The target is the bacterial very short patch repair endonuclease: MDVHDKETRSRNMKAIRSRDTRPELIVRKLLHRNGFRFRVSCGKLPGKPDIWMAKWNTVIFINGCFWHMHECEKFRLPDSRQDFWQKKLNSNRIRDRIKIEELRTLGIRVLTIWECALTGKGKLNDTILLTLFKTWLFSGQSESDIDSGGLTIRK

The starting design was a 66-residue minibinder: MELSIDKVKIEETEDGQIKLRHGENKNKKKLSKKEKKEIKSVMKNHPELAFVLEDILEEDEEEEKQ

Modelled complex:
């Protein structure tokens, strides 16, 4: 009897249908509520960033911590086929770095907001997230990350 | 450089990155004279942090005036 599989499938479907709490939507809602203008799904730019803010010459990547190998509590290498997953995820991380460098060479500022800052145990409240975002935005710096531990301004 | 007060923790890593952790800033605790001096010193040396540090100083000043 597959009662156990049915419950697992049901939880997965609920997670998919919770689109309004997706990291991308959290960030877009925060930006919109605070008067920032932006475009979504900017496929013509290196790395196809989730958000483009023309006024600030800035792209935002909203990254899942697993798929992009973020060093946080949300990342765990799967127990099986570890060599395969490590190579695959490392390839993603290398590609991420290459695309970020392409963007910076074009003079475009890059912010990465990690899933762990937006959902789950390490989620930053909206007031903190907005303050960190504005701090970097007004700093004029070229690259930064926001994760559950806060803001990192790079170089 | 390092700044560690109730409202904000800031450190510079060995490779030159600046890490900033914003505290739960709903705290209305008044800043000491020493803390204000530290904040202004960090702001002078790190203008890229001005927004958060000016916000903290302005919030404290508004509470002082009521």
């Amino acid at each position: 009897m597959d009662v156990h599989d049915k419950e697992t499938r049901s939880r997965n479907m609920k997670a998919i249908r919770s689109r309004d709490t997706r990291p991308e939507l959290i960030v877009r809602k925060l930006l919109h509520r605070n008067g920032f203008r932006f475009r979504v799904s900017c496929g013509k730019l290196p790395g196809k960033p989730d958000i483009w803010m023309a006024k600030w010459n800035t792209v935002i990547f909203i990254n899942g911590c697993f798929w992009h190998m973020h060093e946080c509590e949300k990342f765990r290498l799967p127990d099986s086929r570890q060599d395969f997953w490590q190579k695959k995820l490392n390839s993603n991380r290398i590609r991420d770095r290459i695309k970020i460098e392409e963007l910076r060479t074009l003079g475009i500022r890059v912010l990465t907001i990690w899933e762990c800052a937006l959902t789950g145990k390490g989620k930053l409240n909206d007031t903190i997230l907005l303050t960190l975002f504005k701090t970097w935005l007004f700093s004029g710096q070229s690259e930064s990350d926001i994760d559950s531990g806060g803001l990192t301004i790079r170089k | 450089m390092e700044l560690s007060i109730d409202k904000v923790k800031i450190e510079e890593t060995e490779d030159g990155q600046i890490k900033l952790r914003h505290g739960e800033n709903k705290n209305k605790k008044k800043l000491s004279k020493k803390e204000k001096k530290e904040i202004k010193s960090v702001m002078k040396n790190h203008p890229e942090l001005a927004f958060v540090l000016e916000d903290i100083l302005e919030e404290d000043e508004e509470e002082e005036k009521q």

The site lay near the target's C-terminus, along a helix spanning Ile128 to Ser139 and a strand running from Leu151 to Arg154. The binder's third strand paired with that target strand, while its second helix and a nearby loop met the target helix. Below, residues numbered above 120 are the target's and all others are the binder's. Every structure and outcome here came from a computer model, and none was measured in an experiment. Each step was compared with the working design, the best one found up to that point.

Step 1 was Glu48→Gln, at a loop residue that rested against the target's Ser139 and Gln141. Computed binding went down sharply, and the model could no longer place the binder with confidence. Glutamine keeps glutamate's shape without its charge, and the original contacts did not explain so large a loss.

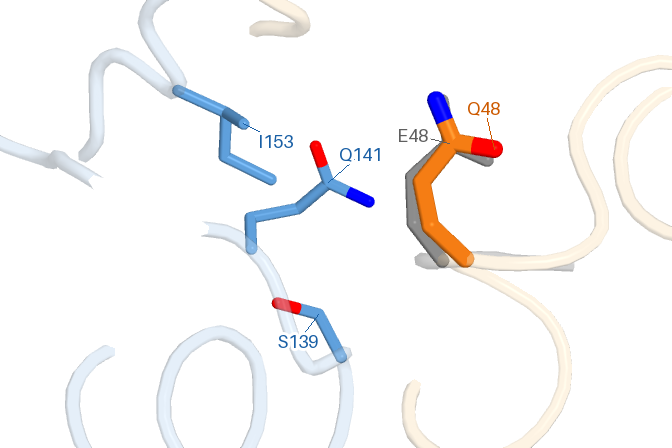
Glu48→Gln, overlaid on the earlier pose near Ser139, Gln141 and Ile153, with the old side chain gray, the new one orange and target residues blue. In every panel, a dashed line is a polar contact in that particular model; a bond that most other predictions lack is treated as absent in the text.

Step 2 combined Ile18→Met + Lys26→Glu. Ile18, in the binder's strand, shared a backbone hydrogen bond with the target's Ile153, while Lys26 sat in a loop with no lasting target contact. The modelled interaction got weaker, and no reliable pose emerged. Either the more flexible methionine or the charge reversal could have been responsible.

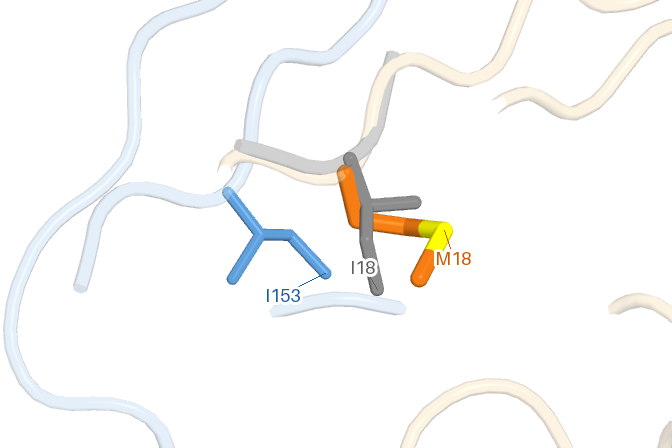
Ile18→Met beside the target's Ile153.

Step 3 tried Leu20→Ile + Val52→Arg. Leu20 paired through its backbone with Leu151, and Val52 lay against Thr131 and Thr135 on the target helix. Computed binding fell steeply, leaving the binder's position uncertain. A long, charged arginine may fit poorly where a small nonpolar side chain had sat, though the isoleucine could also have contributed.

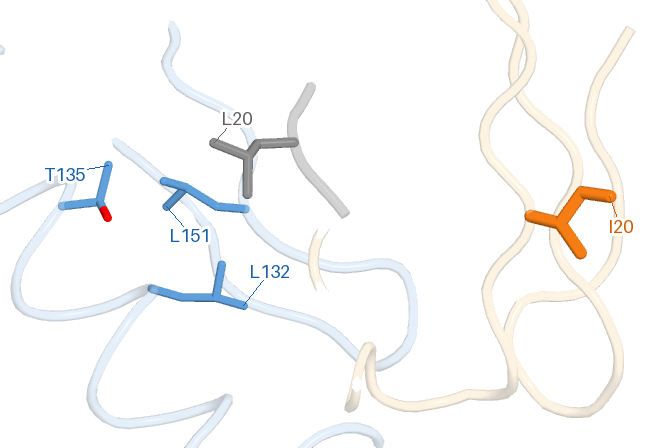
Leu20→Ile, overlaid on the earlier pose near Leu132, Thr135 and Leu151.

Step 4 introduced Ile18→Leu + Phe51→Tyr. Ile18 bonded to the backbone of Ile153, and the ring of Phe51 lay across Thr131, Lys134, Thr135 and Phe138. The modelled interaction got stronger, and this variant became the working design. Both new residues kept the old contacts. Elsewhere, Leu20 began to nestle against Leu132 and Leu151, and Glu24 gained a hydrogen bond to Asn125. Tyrosine's ring and hydroxyl plausibly suit a partly polar helix face, but the credit belonged to the pair.

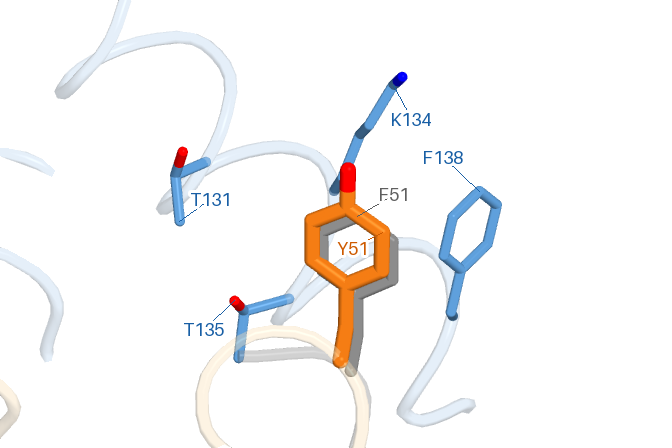
Phe51→Tyr among the target's Thr131, Lys134, Thr135 and Phe138.

Step 5 made Leu49→Phe + Val52→Met. Leu49, in a loop, only grazed Thr135 and Ile153, while Val52 touched Thr131 and Thr135. Computed binding went down by a wide margin. Phe49 now pressed on Ile153, and Met52 added contact with Leu132 and a hydrogen bond from its backbone to Thr135. Lys19 shifted to Asp147, Gly149 and Gly150, and both it and Gln17 left Thr152. The extra bulk may have pushed the paired strands out of their preferred alignment.

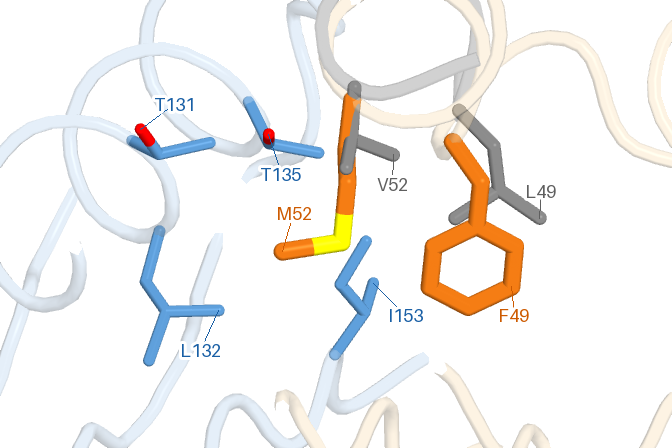
Leu49→Phe + Val52→Met near Thr131, Leu132, Thr135 and Ile153.

Step 6 paired Glu48→Met + Tyr51→His, replacing the loop residue against Ser139 and Gln141 and the ring on the target helix. The modelled interaction became far weaker, with no dependable pose. Histidine offers a smaller, more polar ring, and methionine removes an acid from polar surroundings. Either could have mattered.

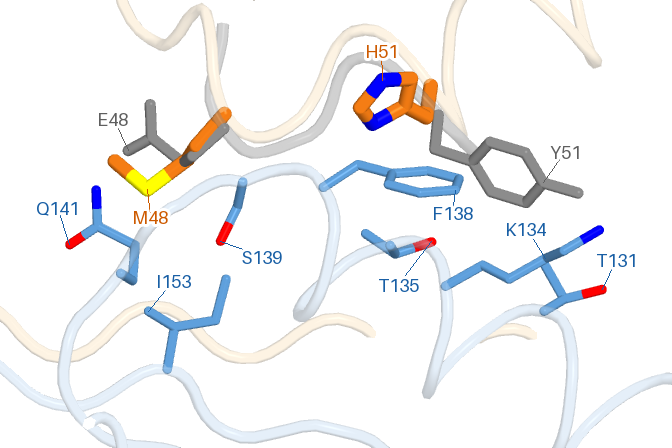
Glu48→Met + Tyr51→His near Thr131, Lys134, Thr135, Phe138, Ser139 and Gln141.

Step 7 was Leu20→Val + Tyr51→Asp. Leu20 touched Leu132 and Leu151, and Tyr51 covered the helix from Thr131 to Phe138. A large drop in computed binding followed, and the model did not settle on a pose. Aspartate was the likelier cause, since a short, charged side chain cannot cover the surface that an aromatic ring does.

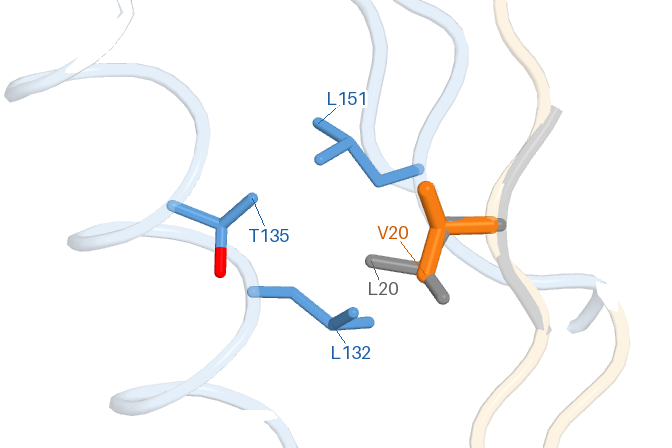
Leu20→Val near the target's Leu132, Thr135 and Leu151.

Step 8 altered neighbours in the binder's strand, Lys19→Arg + Leu20→Met. Lys19 had leaned on Thr152, and Leu20 on Leu132 and Leu151. The modelled interaction got much weaker, and the binder's placement was doubtful. Both substitutions were chemically mild, which suggested that this stretch was sensitive to side-chain shape.

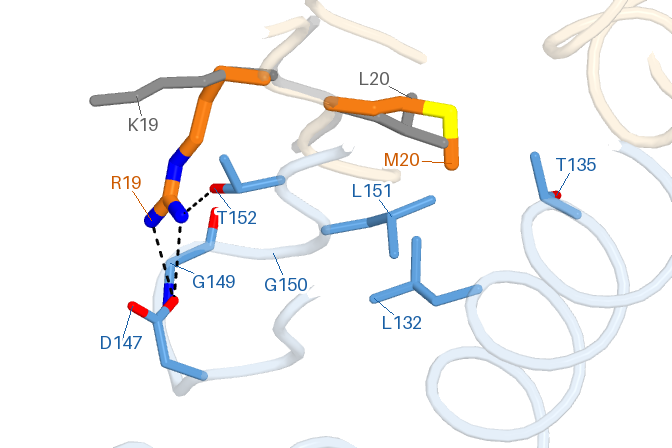
Lys19→Arg + Leu20→Met near Leu132, Asp147, Leu151 and Thr152.

Step 9 tested Leu18→Phe alone, at the residue whose backbone bonded to Ile153. Computed binding stayed about level, and the working design kept its leucine. Phe18 preserved the backbone bond, although Gln17 and Lys19 lost touch with Thr152 and Gln17 lost its hydrogen bond to Arg154. The position apparently had room for a larger hydrophobic side chain.

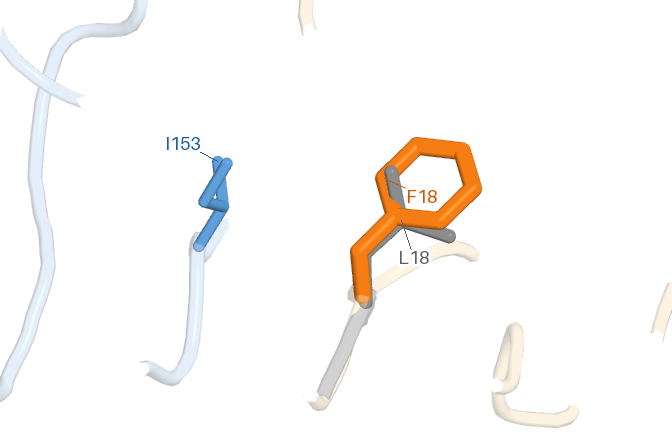
Leu18→Phe beside the target's Ile153.

Step 10 combined Leu18→Phe + Lys19→Arg, at the residues facing Ile153 and Thr152 respectively. The modelled interaction weakened. Phe18 again held the backbone bond, while Arg19 formed a salt bridge with Asp147, touched Gly149 and hydrogen-bonded to Thr152. Since phenylalanine alone had been neutral, the loss pointed to arginine, at least in this pairing. Its attractive-looking contacts did not explain the result.

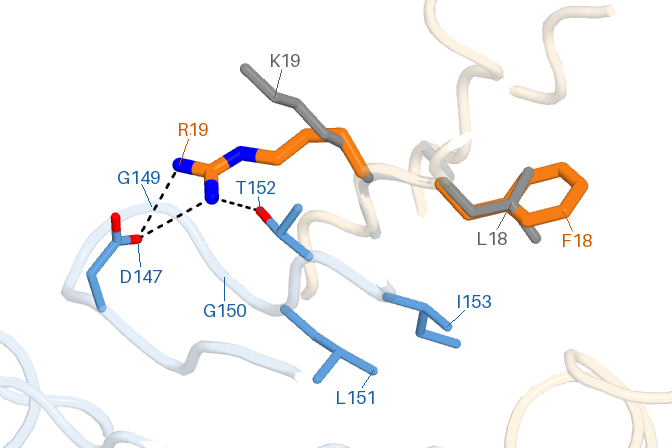
Leu18→Phe + Lys19→Arg near Asp147, Gly149, Thr152 and Ile153.

Step 11 brought Leu18→Lys + Leu20→Phe to the residues that paired with the backbones of Ile153 and Leu151. Computed binding dropped heavily, and no trustworthy pose remained. Lysine put a charge at a hydrophobic position, and phenylalanine may have crowded the space beside Leu132. Their effects could not be separated.

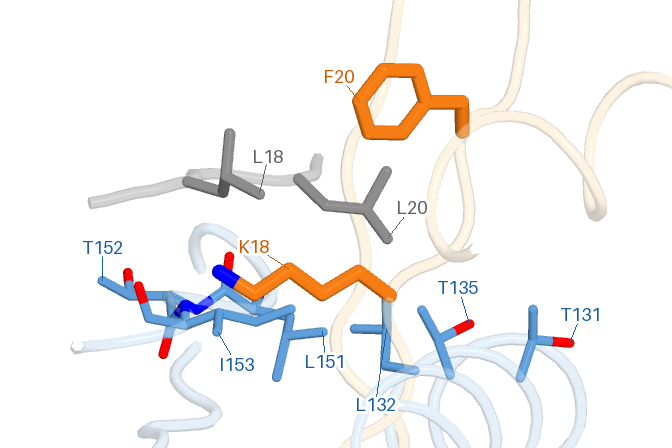
Leu18→Lys + Leu20→Phe, overlaid on the earlier pose near Leu132, Leu151 and Ile153.

Step 12 was the single substitution Leu18→Asn, again opposite Ile153. The modelled interaction got far weaker, and the binder could not be placed reliably. Asparagine has the same backbone groups as leucine, so the side chain evidently mattered. Being polar and a poor strand former, it may have unsettled the strand that presents those groups.

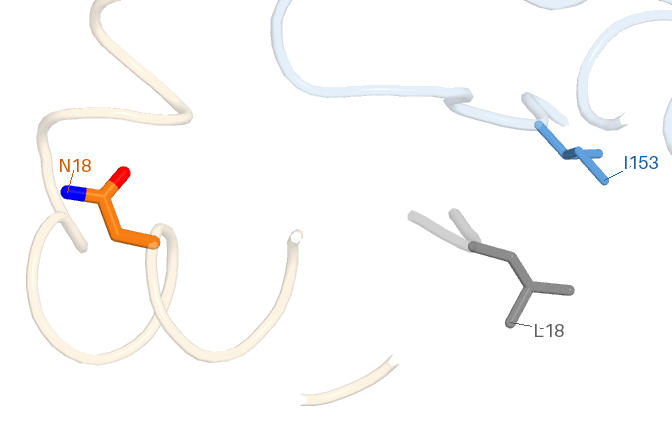
Leu18→Asn, overlaid on the earlier pose beside Ile153.

Step 13 joined Gly16→Ser + Leu18→Met. Gly16 only brushed the target's Lys155, and Leu18 paired with Ile153. Computed binding went down greatly, with the pose unresolved. Serine may have restricted a backbone shape that glycine allowed. Methionine had also accompanied the loss in step 2, but neither step isolated it.

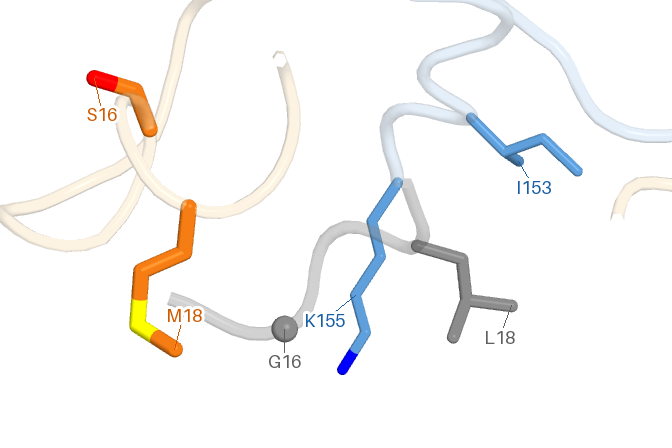
Gly16→Ser + Leu18→Met, overlaid on the earlier pose near Ile153 and Lys155.

Step 14 tried Tyr51→Trp, enlarging the ring that lay on Thr131, Lys134, Thr135 and Phe138. The result was a weaker modelled interaction. Trp51 kept those partners except Thr131, which Val52 also lost, and the side chain of Leu20 came away from Leu132 and Leu151. The larger ring probably held the binder slightly off the target helix.

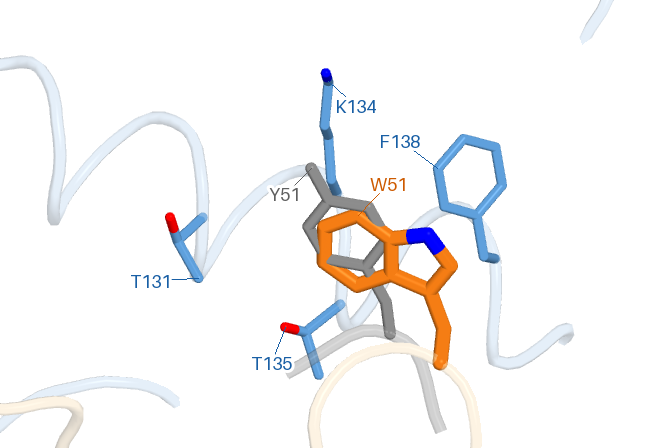
Tyr51→Trp among Thr131, Lys134, Thr135 and Phe138.

Step 15 shortened two strand residues, Gln17→Asn + Leu20→Val. Gln17 had touched Thr152 and Arg154, hydrogen-bonding to the latter, and Leu20 lay against Leu132 and Leu151. Computed binding went up, and both substitutions entered the working design. Asn17 stayed against Arg154 and hydrogen-bonded to the backbone of Lys155. Val20 kept leucine's contacts, including the backbone bond to Leu151. The new bond and valine's preference for strands may each have helped. The result also added to the suspicion that aspartate had caused the loss in step 7.

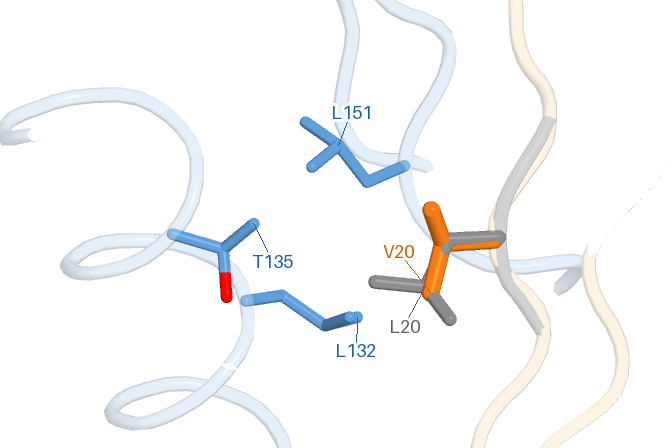
Leu20→Val with the target's Leu132, Thr135 and Leu151 drawn.

Step 16 made Val20→Ile + Glu48→Gly. Val20 touched Leu132 and Leu151, while Glu48 lay against Ser139 and Gln141 and by now formed a salt bridge with Lys155. The modelled interaction weakened severely. Ile20 kept its hold on Leu151 but traded Leu132 for Ile153, and Gly48 only skimmed Thr135, Phe138 and Ser139. His22 also lost Ile128, and the backbone of Val52 lost a hydrogen bond to Thr135. Both substitutions plausibly loosened the grip on the target helix.

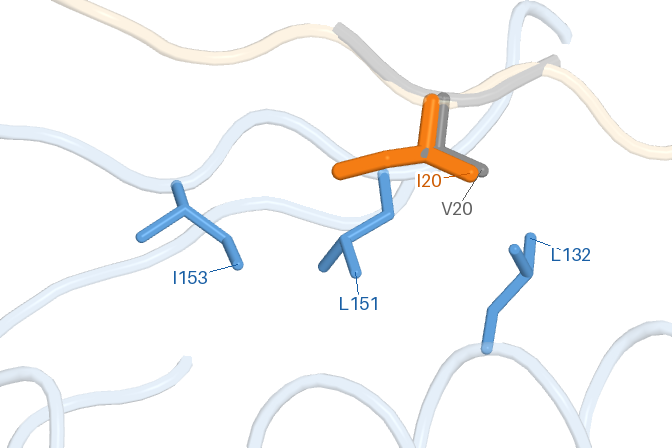
Val20→Ile near Leu132, Leu151 and Ile153.

Step 17 was Lys7→Tyr, at a loop residue with no persistent target contact. Computed binding rose, and the substitution was carried forward. Tyr7 made no lasting contact either, and Lys19 lost its contact with Thr152. The interface did not explain the gain, which may have come indirectly through the binder's own fold.

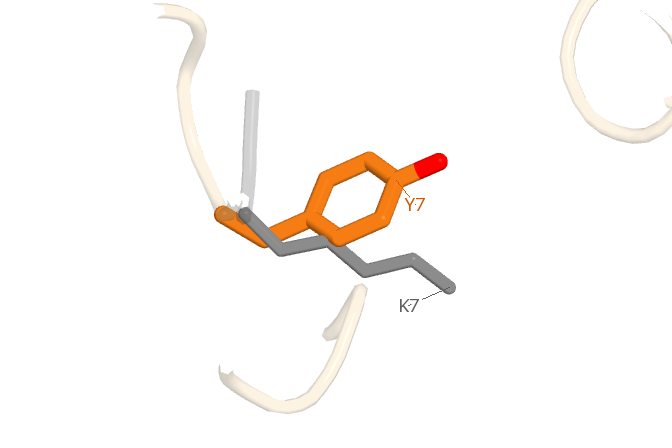
Lys7→Tyr, with no target residue near enough to be drawn.

Step 18 revisited Glu48→Gln, with the glutamate touching Ser139 and Gln141 and bridging to Lys155. The modelled interaction was essentially unchanged, so Glu48 stayed. Gln48 kept Ser139 and Gln141 but lost the salt bridge, while Lys19 regained Thr152 and Leu18 lost a contact with Lys155. The charge therefore seemed dispensable here. The same substitution had been very costly in step 1, so its effect depended on the rest of the design.

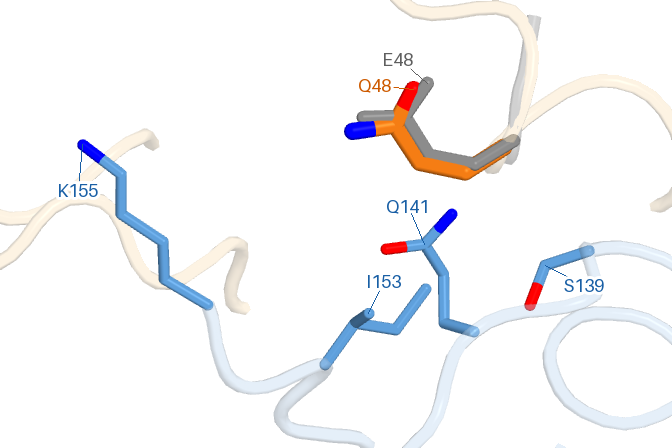
Glu48→Gln near Ser139, Gln141, Ile153 and Lys155.

The best design overall came from step 17 and carried Lys7→Tyr + Gln17→Asn + Ile18→Leu + Leu20→Val + Phe51→Tyr. Its computed binding was far stronger than that of the starting design, and its interface was predicted with confidence.

Its sequence was: MELSIDYVKIEETEDGNLKVRHGENKNKKKLSKKEKKEIKSVMKNHPELAYVLEDILEEDEEEEKQ

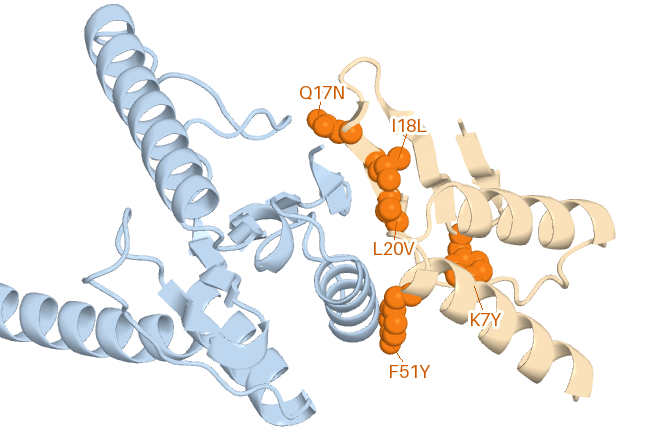
The whole final complex, with the target pale blue, the binder pale orange and the side chains that differ from the start as orange spheres.

For this target, the predictions favored a binder that paired a strand with the backbones of Leu151 and Ile153 while covering the neighbouring helix. In the binder's strand, they favored leucine or phenylalanine at 18 and a compact valine at 20, against Leu132 and Leu151. Asparagine at 17 reached the backbone of Lys155, and lysine at 19, which ended in a salt bridge with Asp147, was preferred to arginine. Against the target helix, they favored tyrosine at 51 and a small valine at 52, with glutamate or, in the refined design, glutamine at 48 beside Ser139 and Gln141. His22 on Ile128 and Glu24 on Asn125 completed the interface, and tyrosine at 7 helped from outside it.

The predictions argued most directly against asparagine at 18 and tryptophan at 51. With less certainty, because the substitutions came in pairs, they also disfavored lysine or methionine at 18, isoleucine, methionine or phenylalanine at 20, methionine or glycine at 48, histidine or aspartate at 51, and extra bulk at 49 and 52.